# Changing an antibody Fv against an HMA domain-containing protein

The target, an HMA domain-containing protein from Thiohalomonas denitrificans: MVESVSRGFRLREVNDSAIGVAQSLPGVLAARNAGAGKLKVTYDIAETDYRTLQEALRRHGYPGPTGRLQRLRDSWYQFQDENRRANLEHKPACCSKPPPGASRRK

The starting Fv, with heavy (HC) and light (LC) chains: VH: QVQLVQSGAEVKKPGASVKVSCRASGYTFTDYAMHWVRQAPGQGLEWMGWSIPEDGATNYTQKFQGRVTLTTDTSINTAYMELSRLRPDDTAVYYCARLFYDDDDEDPDSPWGQGTLVTVSS VL: QSVLTQPPSASGSPGQSVTISCTGTSNDIGAYNDVSWYQHHPGKAPKLMIYEVSKRPSGVPDRFSGSKSGNTASLTVSGLQAEDEADYYCNSLAGPFNIVFGGGTKLTVL

This is the structural model for those sequences.
């Protein structure tokens, strides 16, 4: 069973070439222009994750912005992806457990 | 013209709860984290936590874990901070604020609400 | 309970310069180039004066400057004016999800 997530990747430029690159990356199921500088990517969490895709897009010439807000988004999305992958493997999240009060069961 | 407009002052007794609202306008509410910061009389600014409206995520400092709940209602672009089991030392001005920005923003801004005084007394 | 240490007060005469320090650790100021400074006049909302250690938002005069070295960030206010009398707070990332404020410095213009 495929466990997929959809996330907006903020890029400096979103064009047909960026969409094509994203669609070619391992684990990507769909990619589209979501407007406002966002590339909406749907991917298989067992095959890839947010930071893997972000780095691949950067290497193909599609970097995103930097700054405090973007660092929060990057860290949070990657944290969520790691938790979802751990749950698929039925492993306890003890070693990468979120701060108290965070919920992994949505 | 980003605006964060908070609800009015509140007077509460110890043990009660308070819920402060923060209505946002002038920007895409779901794209930004909302932070809550308080200032007790004669004290400095104290960061309490954040919420992200886009996917409902929250994060709180350890001090407030278990007593604070941050929520959002994206249909009315409003963030909420609820603090339970109030004590007299929770008397403070409570602010909502955007504290994060992107490097691609030519002119980063950090809008704050006007503040909400919460007084806790017997 | 602030992690970042600021002097509680600072003062200078009109036209002089004052530097306010903000000392943290290798886990906050030392780890991130993401220090901000806020000016707070009582009864008003705080205003962003400096971001990313040394950058100024539009509308902030260039007599406000910021820097950091190691675990200590600094705000320098030159050409002091009466309107600069306020509380000043530093702010830094303290991990991937957290921020921390300094305890604040009351700047008095003599």
């Amino acid at each position: 069973m495929v466990e997929s997530v959809s996330r907006g990747f903020r890029l400096r430029e979103v064009n047909d070439s960026a969409i094509g690159v994203a669609q070619s990356l391992p684990g990507v199921l769909a990619a589209r222009n979501a407007g406002a500088g966002k590339l909406k990517v749907t991917y298989d969490i067992a095959e890839t994750d947010y930071r893997t895709l972000q780095e691949a897009l950067r290497r193909h010439g599609y970097p995103g912005p930097t700054g405090r807000l973007q660092r929060l988004r990057d860290s949070w999305y990657q944290f969520q992806d790691e938790n979802r992958r751990a749950n698929l493997e039925h492993k306890p999240a003890c070693c990468s457990k979120p701060p108290p009060g965070a919920s992994r069961r949505k | 013209q980003v605006q964060l407009v908070q609800s009015g002052a509140e007077v509460k007794k110890p043990g009660a709860s308070v819920k402060v609202s923060c209505r946002a306008s002038g920007y895409t509410f779901t794209d930004y984290a909302m932070h809550w910061v308080r200032q007790a009389p004669g004290q400095g600014l104290e960061w309490m936590g954040w919420s992200i409206p886009e996917d409902g995520a929250t994060n709180y400092t350890q001090k407030f874990q278990g007593r604070v709940t941050l929520t959002t209602d994206t249909s009315i672009n409003t963030a909420y901070m609820e603090l339970s089991r109030l004590r007299p030392d929770d008397t403070a001005v409570y602010y909502c604020a955007r504290l994060f920005y992107d490097d691609d923003d030519e002119d980063p801004d950090s809008p704050w609400g006007q503040g909400t005084l919460v007084t806790v007394s017997s | 309970q602030s992690v970042l240490t600021q002097p509680p007060s600072a003062s200078g005469s009109p036209g002089q310069s004052v530097t306010i320090s903000c000392t943290g650790t290798s886990n906050d100021i030392g780890a991130y180039n993401d220090v901000s400074w806020y000016q707070h006049h009582p009864g008003k909302a705080p205003k962003l004066m400096i971001y990313e250690v040394s950058k100024r938002p539009s509308g902030v005069p260039d007599r406000f400057s910021g820097s950091k070295s190691g675990n200590t960030a600094s705000l320098t206010v030159s050409g002091l004016q009466a309107e600069d009398e306020a509380d000043y707070y530093c702010n830094s990332l303290a991990g991937p999800f957290n921020i921390v404020f300094g305890g604040g410095t009351k700047l008095t213009v003599l």

The site is a helical stretch of the target, where Arg68 sits beside a largely nonpolar surface formed by Leu72, Ser75, Trp76 and Phe79. Binder residues carry HC or LC and are numbered sequentially along each chain; unprefixed residues are the target's.

All structures and outcomes here are model predictions, not measurements. Each candidate is compared with the parent sequence, the best design up to that point.

## HC Asp102 to Met

HC Asp102, in CDR-H3, grazes Thr66 and Gly67. Changing it to Met is expected to hurt. The candidate has no reliable pose, but a nonpolar side chain may be a poor substitute for an acid so near Arg68.

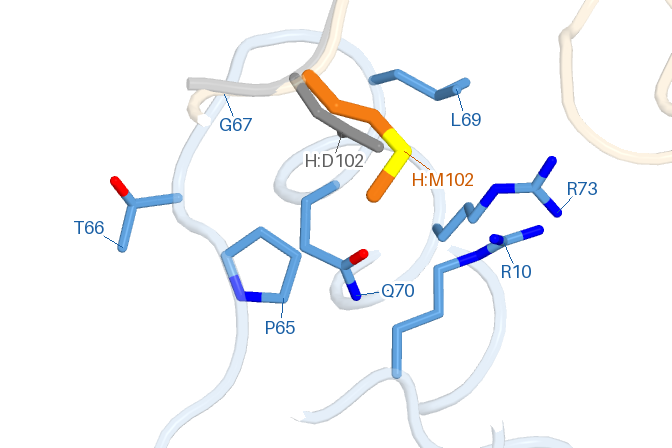
HC Asp102 to Met near Thr66 and Gly67, with the old side chain gray, the new one orange and target residues blue. Only one of the repeated predictions is pictured each time, with dashes for its possible hydrogen bonds; only those that persist from model to model count as bonds in the text.

## HC Tyr101 to Gln, LC Phe97 to Trp

HC Tyr101 rests against Arg68, while LC Phe97, in CDR-L3, lies on Ser75, Trp76 and Phe79. With Gln and Trp in their places, the candidate is expected to be a much weaker binder. The model cannot place it confidently. Losing one ring or enlarging the other could be responsible.

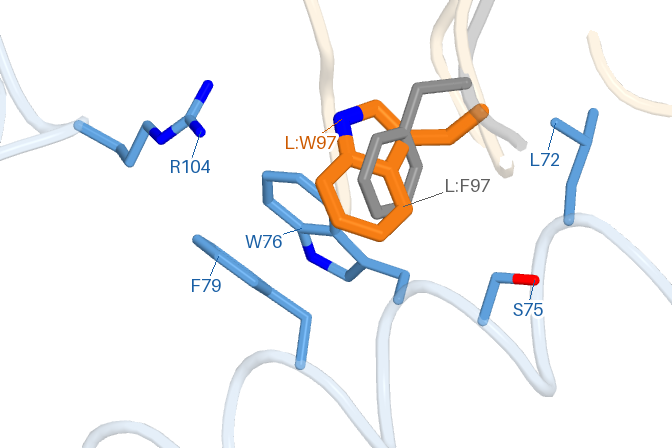
LC Phe97 to Trp, with Leu72, Ser75, Trp76 and Phe79.

## HC Asp104 to Gly

HC Asp104 only brushes Thr66. A Gly here is expected to weaken binding, and the pose is uncertain. So slight a contact explains little; Gly may loosen CDR-H3, or the charge may matter.

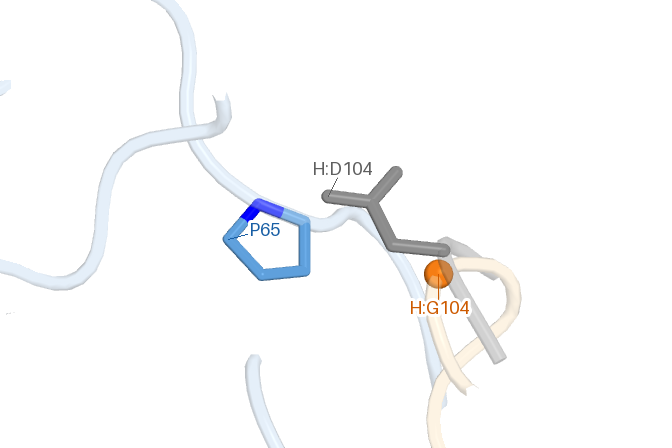
HC Asp104 to Gly beside Pro65.

## HC Phe100 to Trp, LC Asp34 to Glu

HC Phe100 packs against Arg68 and Leu72, and LC Asp34 forms a salt bridge with Arg68. Lengthening them to Trp and Glu is expected to help, and this becomes the parent sequence.

The pose shifts. LC Glu34 keeps the salt bridge, while HC Trp100 only skims Arg68. The longer acid may reach its partner more comfortably, though neither change is tested alone.

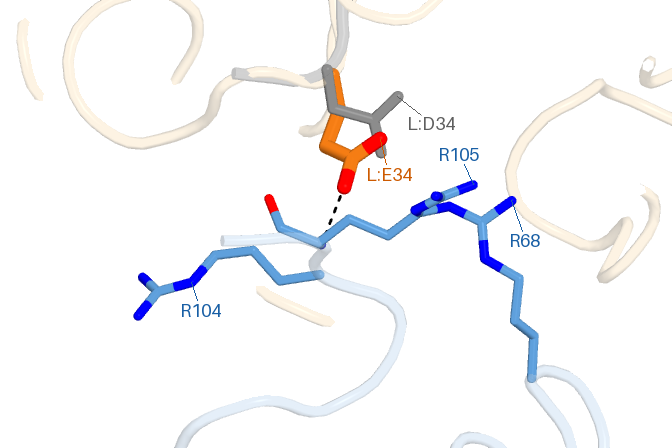
LC Asp34 to Glu with Arg68, Arg104 and Arg105, the old binder overlaid on the new pose.

## HC Glu54 to Gln, HC Tyr101 to Glu

In the new parent sequence, HC Glu54 in CDR-H2 pairs with Arg10 and Lys38, and HC Tyr101 makes a backbone hydrogen bond with Arg68. Changing them to Gln and Glu, respectively, is expected to hurt badly. No dependable pose emerges. Neutral Gln cannot form salt bridges, but the missing Tyr ring may also contribute.

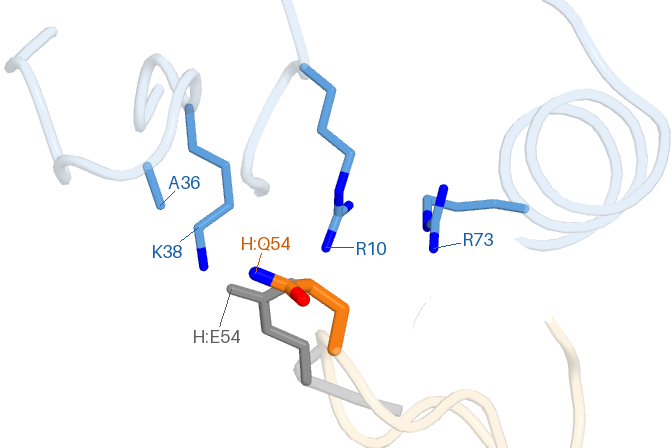
HC Glu54 to Gln near Arg10 and Lys38, overlaid on the parent's pose.

## HC Asp55 to Gly, HC Ala57 to Phe

HC Asp55 forms salt bridges with Arg10 and Arg73, and both hydrogen-bonds to and leans on Tyr77. HC Ala57 just reaches Trp76 and Tyr77. Gly at 55 and Phe at 57 give what is expected to be a far weaker binder, without a trustworthy pose. Gly gives up a whole polar network, and Phe may be too bulky.

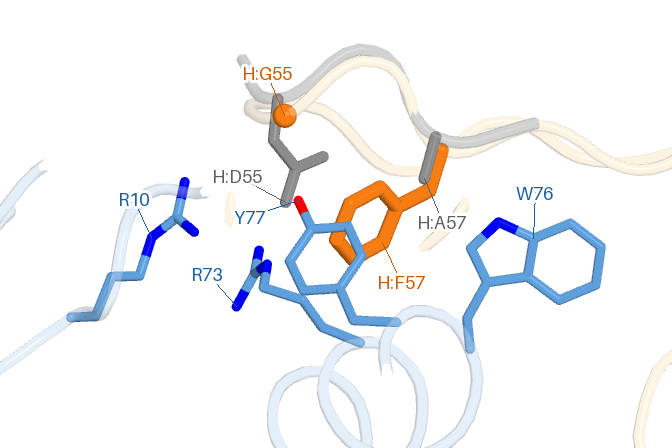
HC Asp55 to Gly and HC Ala57 to Phe among Arg10, Arg73, Trp76 and Tyr77, overlaid on the parent's pose.

## HC Asp31 to Ile

HC Asp31, in CDR-H1, makes glancing contact with Leu69. Ile in its place is expected to hurt considerably, and the pose is unresolved. That contact does not explain the loss; perhaps the acid helps attract this arginine-rich surface.

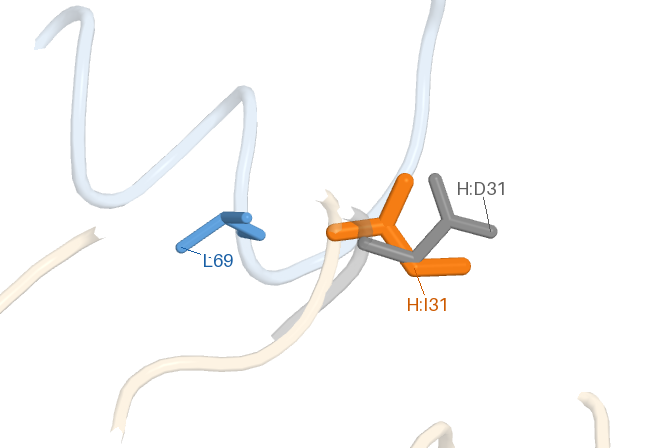
HC Asp31 to Ile beside Leu69, overlaid on the parent's pose.

## HC Ala57 to Ile, LC Gly95 to Pro

HC Ala57 sits at the edge of Trp76 and Tyr77, and LC Gly95 has no consistent target contact. With Ile and Pro, respectively, the candidate is expected to be a stronger binder, so both carry forward.

HC Ile57 now packs against both rings, while HC Asn59 loses Trp76. LC Pro95 makes no steady contact, but neighboring LC Pro96 gains Phe79. Ile plausibly fills a gap and Pro may stiffen CDR-L3; their contributions cannot be separated here.

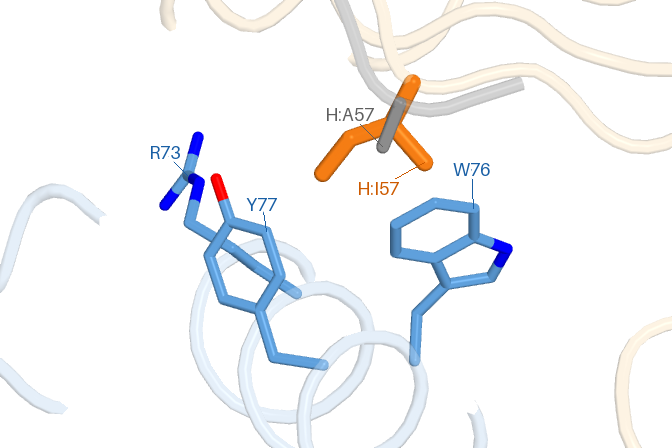
HC Ala57 to Ile, with Arg73, Trp76 and Tyr77.

## HC Ala33 to Asp

HC Ala33, in CDR-H1, lightly touches Leu69. Changing it to Asp is expected to help, and the parent sequence takes it on.

HC Asp33 packs against Leu69 and Leu72. An acid is an unusual partner for leucines, so the gain may reflect extra reach or the target's nearby positive charge.

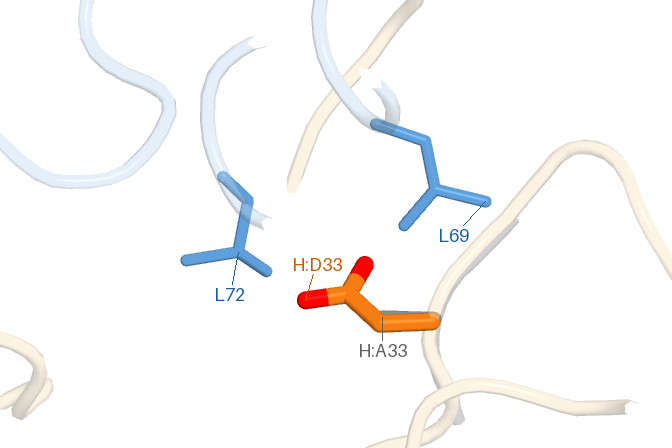
HC Ala33 to Asp with Leu69 and Leu72, the old binder overlaid on the new pose.

## LC Pro95 to Met

By now LC Pro95 rests on Pro98, in a target loop. Swapping it for Met is expected to hurt. Met finds no steady partner, the pose moves, and LC Glu52 loses its salt bridge with Arg104. Proline's rigid ring probably helps hold CDR-L3 in place.

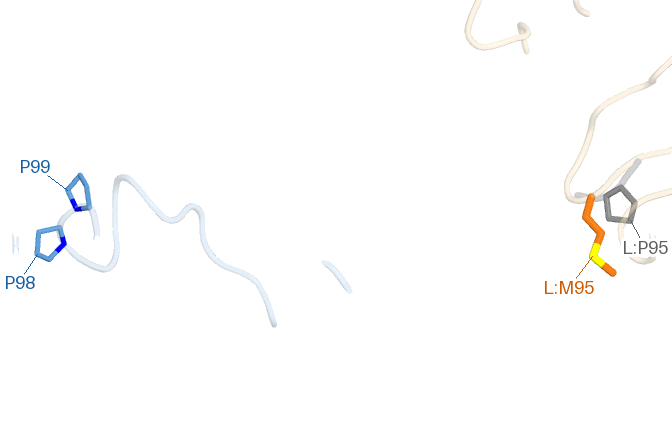
LC Pro95 to Met near Pro98 and Pro99.

## HC Glu54 to Asp, LC Phe97 to Ser

HC Glu54 pairs with Arg10, and LC Phe97 nestles among Leu72, Ser75, Trp76, Phe79 and Pro99. Shortening them to Asp and Ser is expected to make a much weaker binder. The pose is unreliable. Asp keeps the charge with less reach, whereas Ser gives up an entire ring, making it the likelier cause.

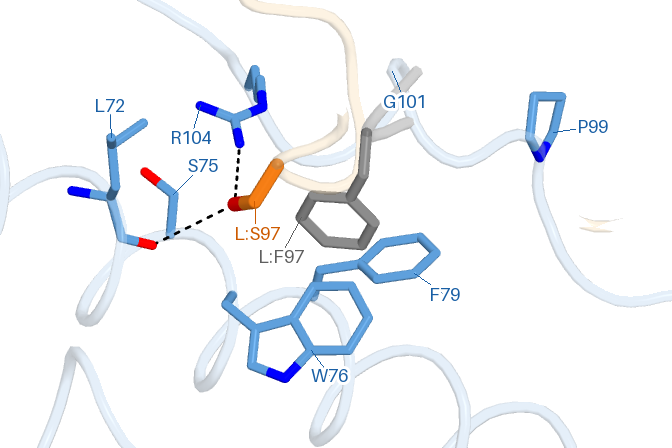
LC Phe97 to Ser, with Leu72, Ser75, Trp76, Phe79 and Pro99.

## LC Pro96 to Arg, LC Asn98 to Pro

LC Pro96 lies against Phe79, while LC Asn98 has no stable target contact. Putting Arg at 96 and Pro at 98 is expected to hurt severely, and the model settles on no convincing pose. Moving a proline along CDR-L3 could distort the loop around LC Phe97.

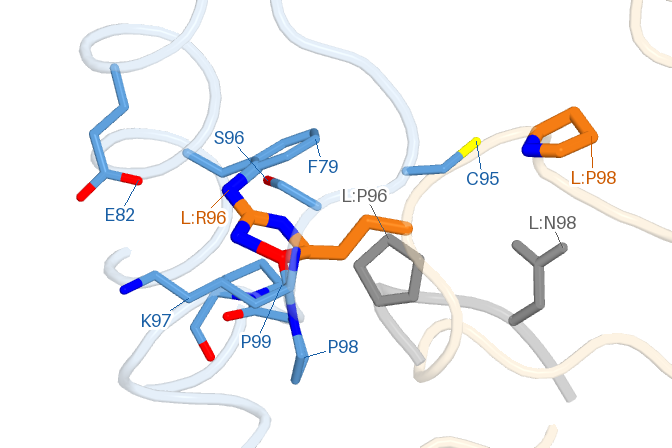
LC Pro96 to Arg and LC Asn98 to Pro near Phe79, Pro98 and Pro99.

## HC Tyr101 to Ile, LC Pro96 to Arg

HC Tyr101 now packs against Arg104, and LC Pro96 against Phe79. With Ile and Arg, respectively, a far weaker binder is expected.

The pose shifts, leaving HC Ile101 grazing Arg68 and LC Arg96 grazing Phe79. HC Asp102 gains packing against Arg68, but salt bridges from HC Asp103 to Arg71 and LC Glu52 to Arg104 disappear. Either lost ring may have supported that arrangement.

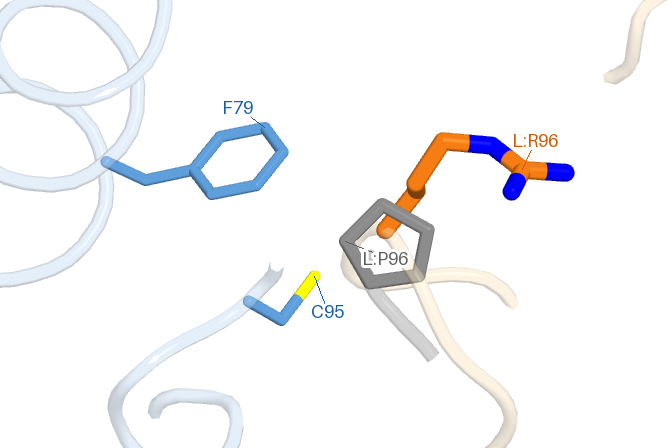
LC Pro96 to Arg with Phe79 and Cys95, the old binder overlaid on the new pose.

## LC Phe97 to Ser

LC Phe97, which spans Leu72, Ser75, Trp76, Phe79 and Pro99, changes to Ser alone. This is expected to hurt greatly, with no credible pose. A small hydroxyl side chain presumably cannot cover this nonpolar patch, which could also account for the earlier result with HC Glu54 to Asp.

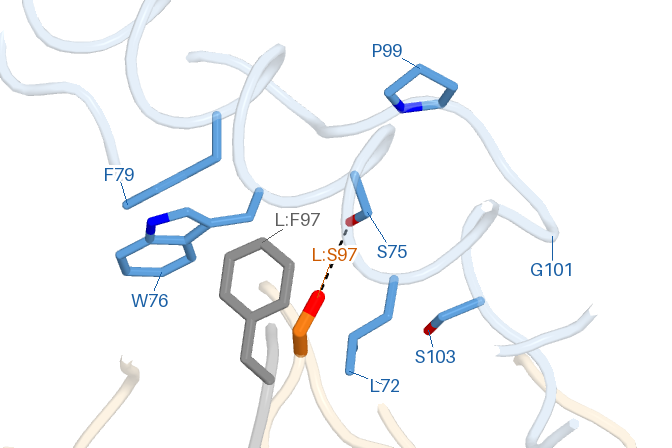
LC Phe97 to Ser among Leu72, Trp76, Phe79 and Pro99.

## LC Ala94 to Gly, LC Pro96 to Arg

LC Ala94 makes no lasting target contact, and LC Pro96 sits on Phe79. Changing them to Gly and Arg is expected to give a weaker binder. LC Arg96 only brushes Trp76 and Phe79. Both changes could loosen the loop, and Arg adds positive charge against an already basic site.

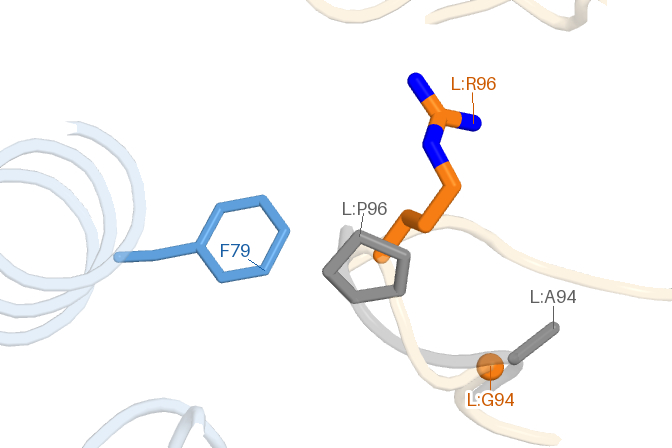
LC Ala94 to Gly and LC Pro96 to Arg near Phe79, the old binder overlaid on the new pose.

## LC Phe97 to Ser, LC Asn98 to Pro

LC Phe97 covers the patch around Trp76, while LC Asn98 has no steady partner. Ser and Pro at these positions are expected to hurt heavily, and the pose remains undetermined. Ser alone already brings a large predicted loss, and Pro does not rescue it.

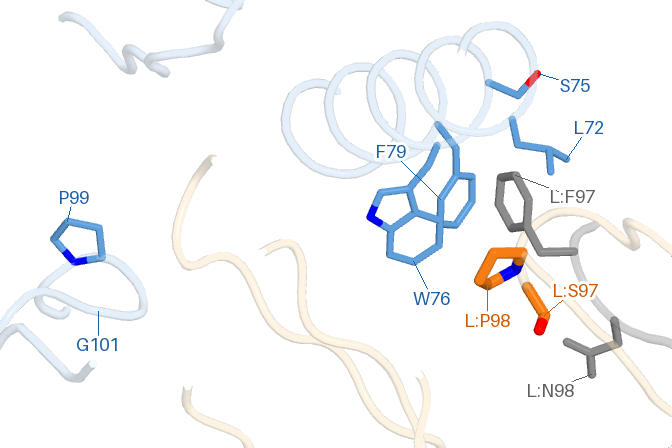
LC Phe97 to Ser and LC Asn98 to Pro, with Leu72, Trp76, Phe79 and Pro99.

## What this target wants from a binder

The best design combines HC Ala33 to Asp, HC Ala57 to Ile, HC Phe100 to Trp, LC Asp34 to Glu and LC Gly95 to Pro. It is expected to be a much stronger binder than the start, with moderate confidence in its interface.

The final sequence: VH: QVQLVQSGAEVKKPGASVKVSCRASGYTFTDYDMHWVRQAPGQGLEWMGWSIPEDGITNYTQKFQGRVTLTTDTSINTAYMELSRLRPDDTAVYYCARLWYDDDDEDPDSPWGQGTLVTVSS VL: QSVLTQPPSASGSPGQSVTISCTGTSNDIGAYNEVSWYQHHPGKAPKLMIYEVSKRPSGVPDRFSGSKSGNTASLTVSGLQAEDEADYYCNSLAPPFNIVFGGGTKLTVL

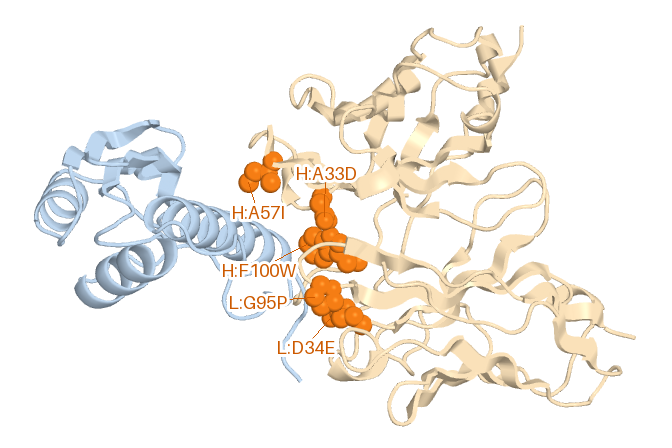
The final complex, with the target pale blue, the binder pale orange and side chains that differ from the start as orange spheres.

The predictions favor close packing along the helix. LC Phe97 has the clearest support, with HC Trp50, HC Ile52, HC Ile57 and LC Pro96 also covering the surface from Leu69 to Phe79. Asp is preferred over Ala at HC 33, and rigid Pro over Met at LC 95.

Around that core, they favor acids facing arginines: HC Glu54 and HC Asp55 at Arg10, HC Asp55 also at Arg73, HC Asp103 at Arg71 and Arg104, LC Glu34 at Arg68, and LC Glu52 at Arg104. Aromatic HC Trp100 and HC Tyr101 lie against Arg68 and Arg104, respectively.

They argue against shrinking LC Phe97 to Ser, or trading the acids at HC 31, 102 and 104 for uncharged residues, however slight their contacts look. Replacing HC Glu54, HC Asp55, HC Tyr101 or LC Pro96 also looks unfavorable, though that evidence comes only from paired changes.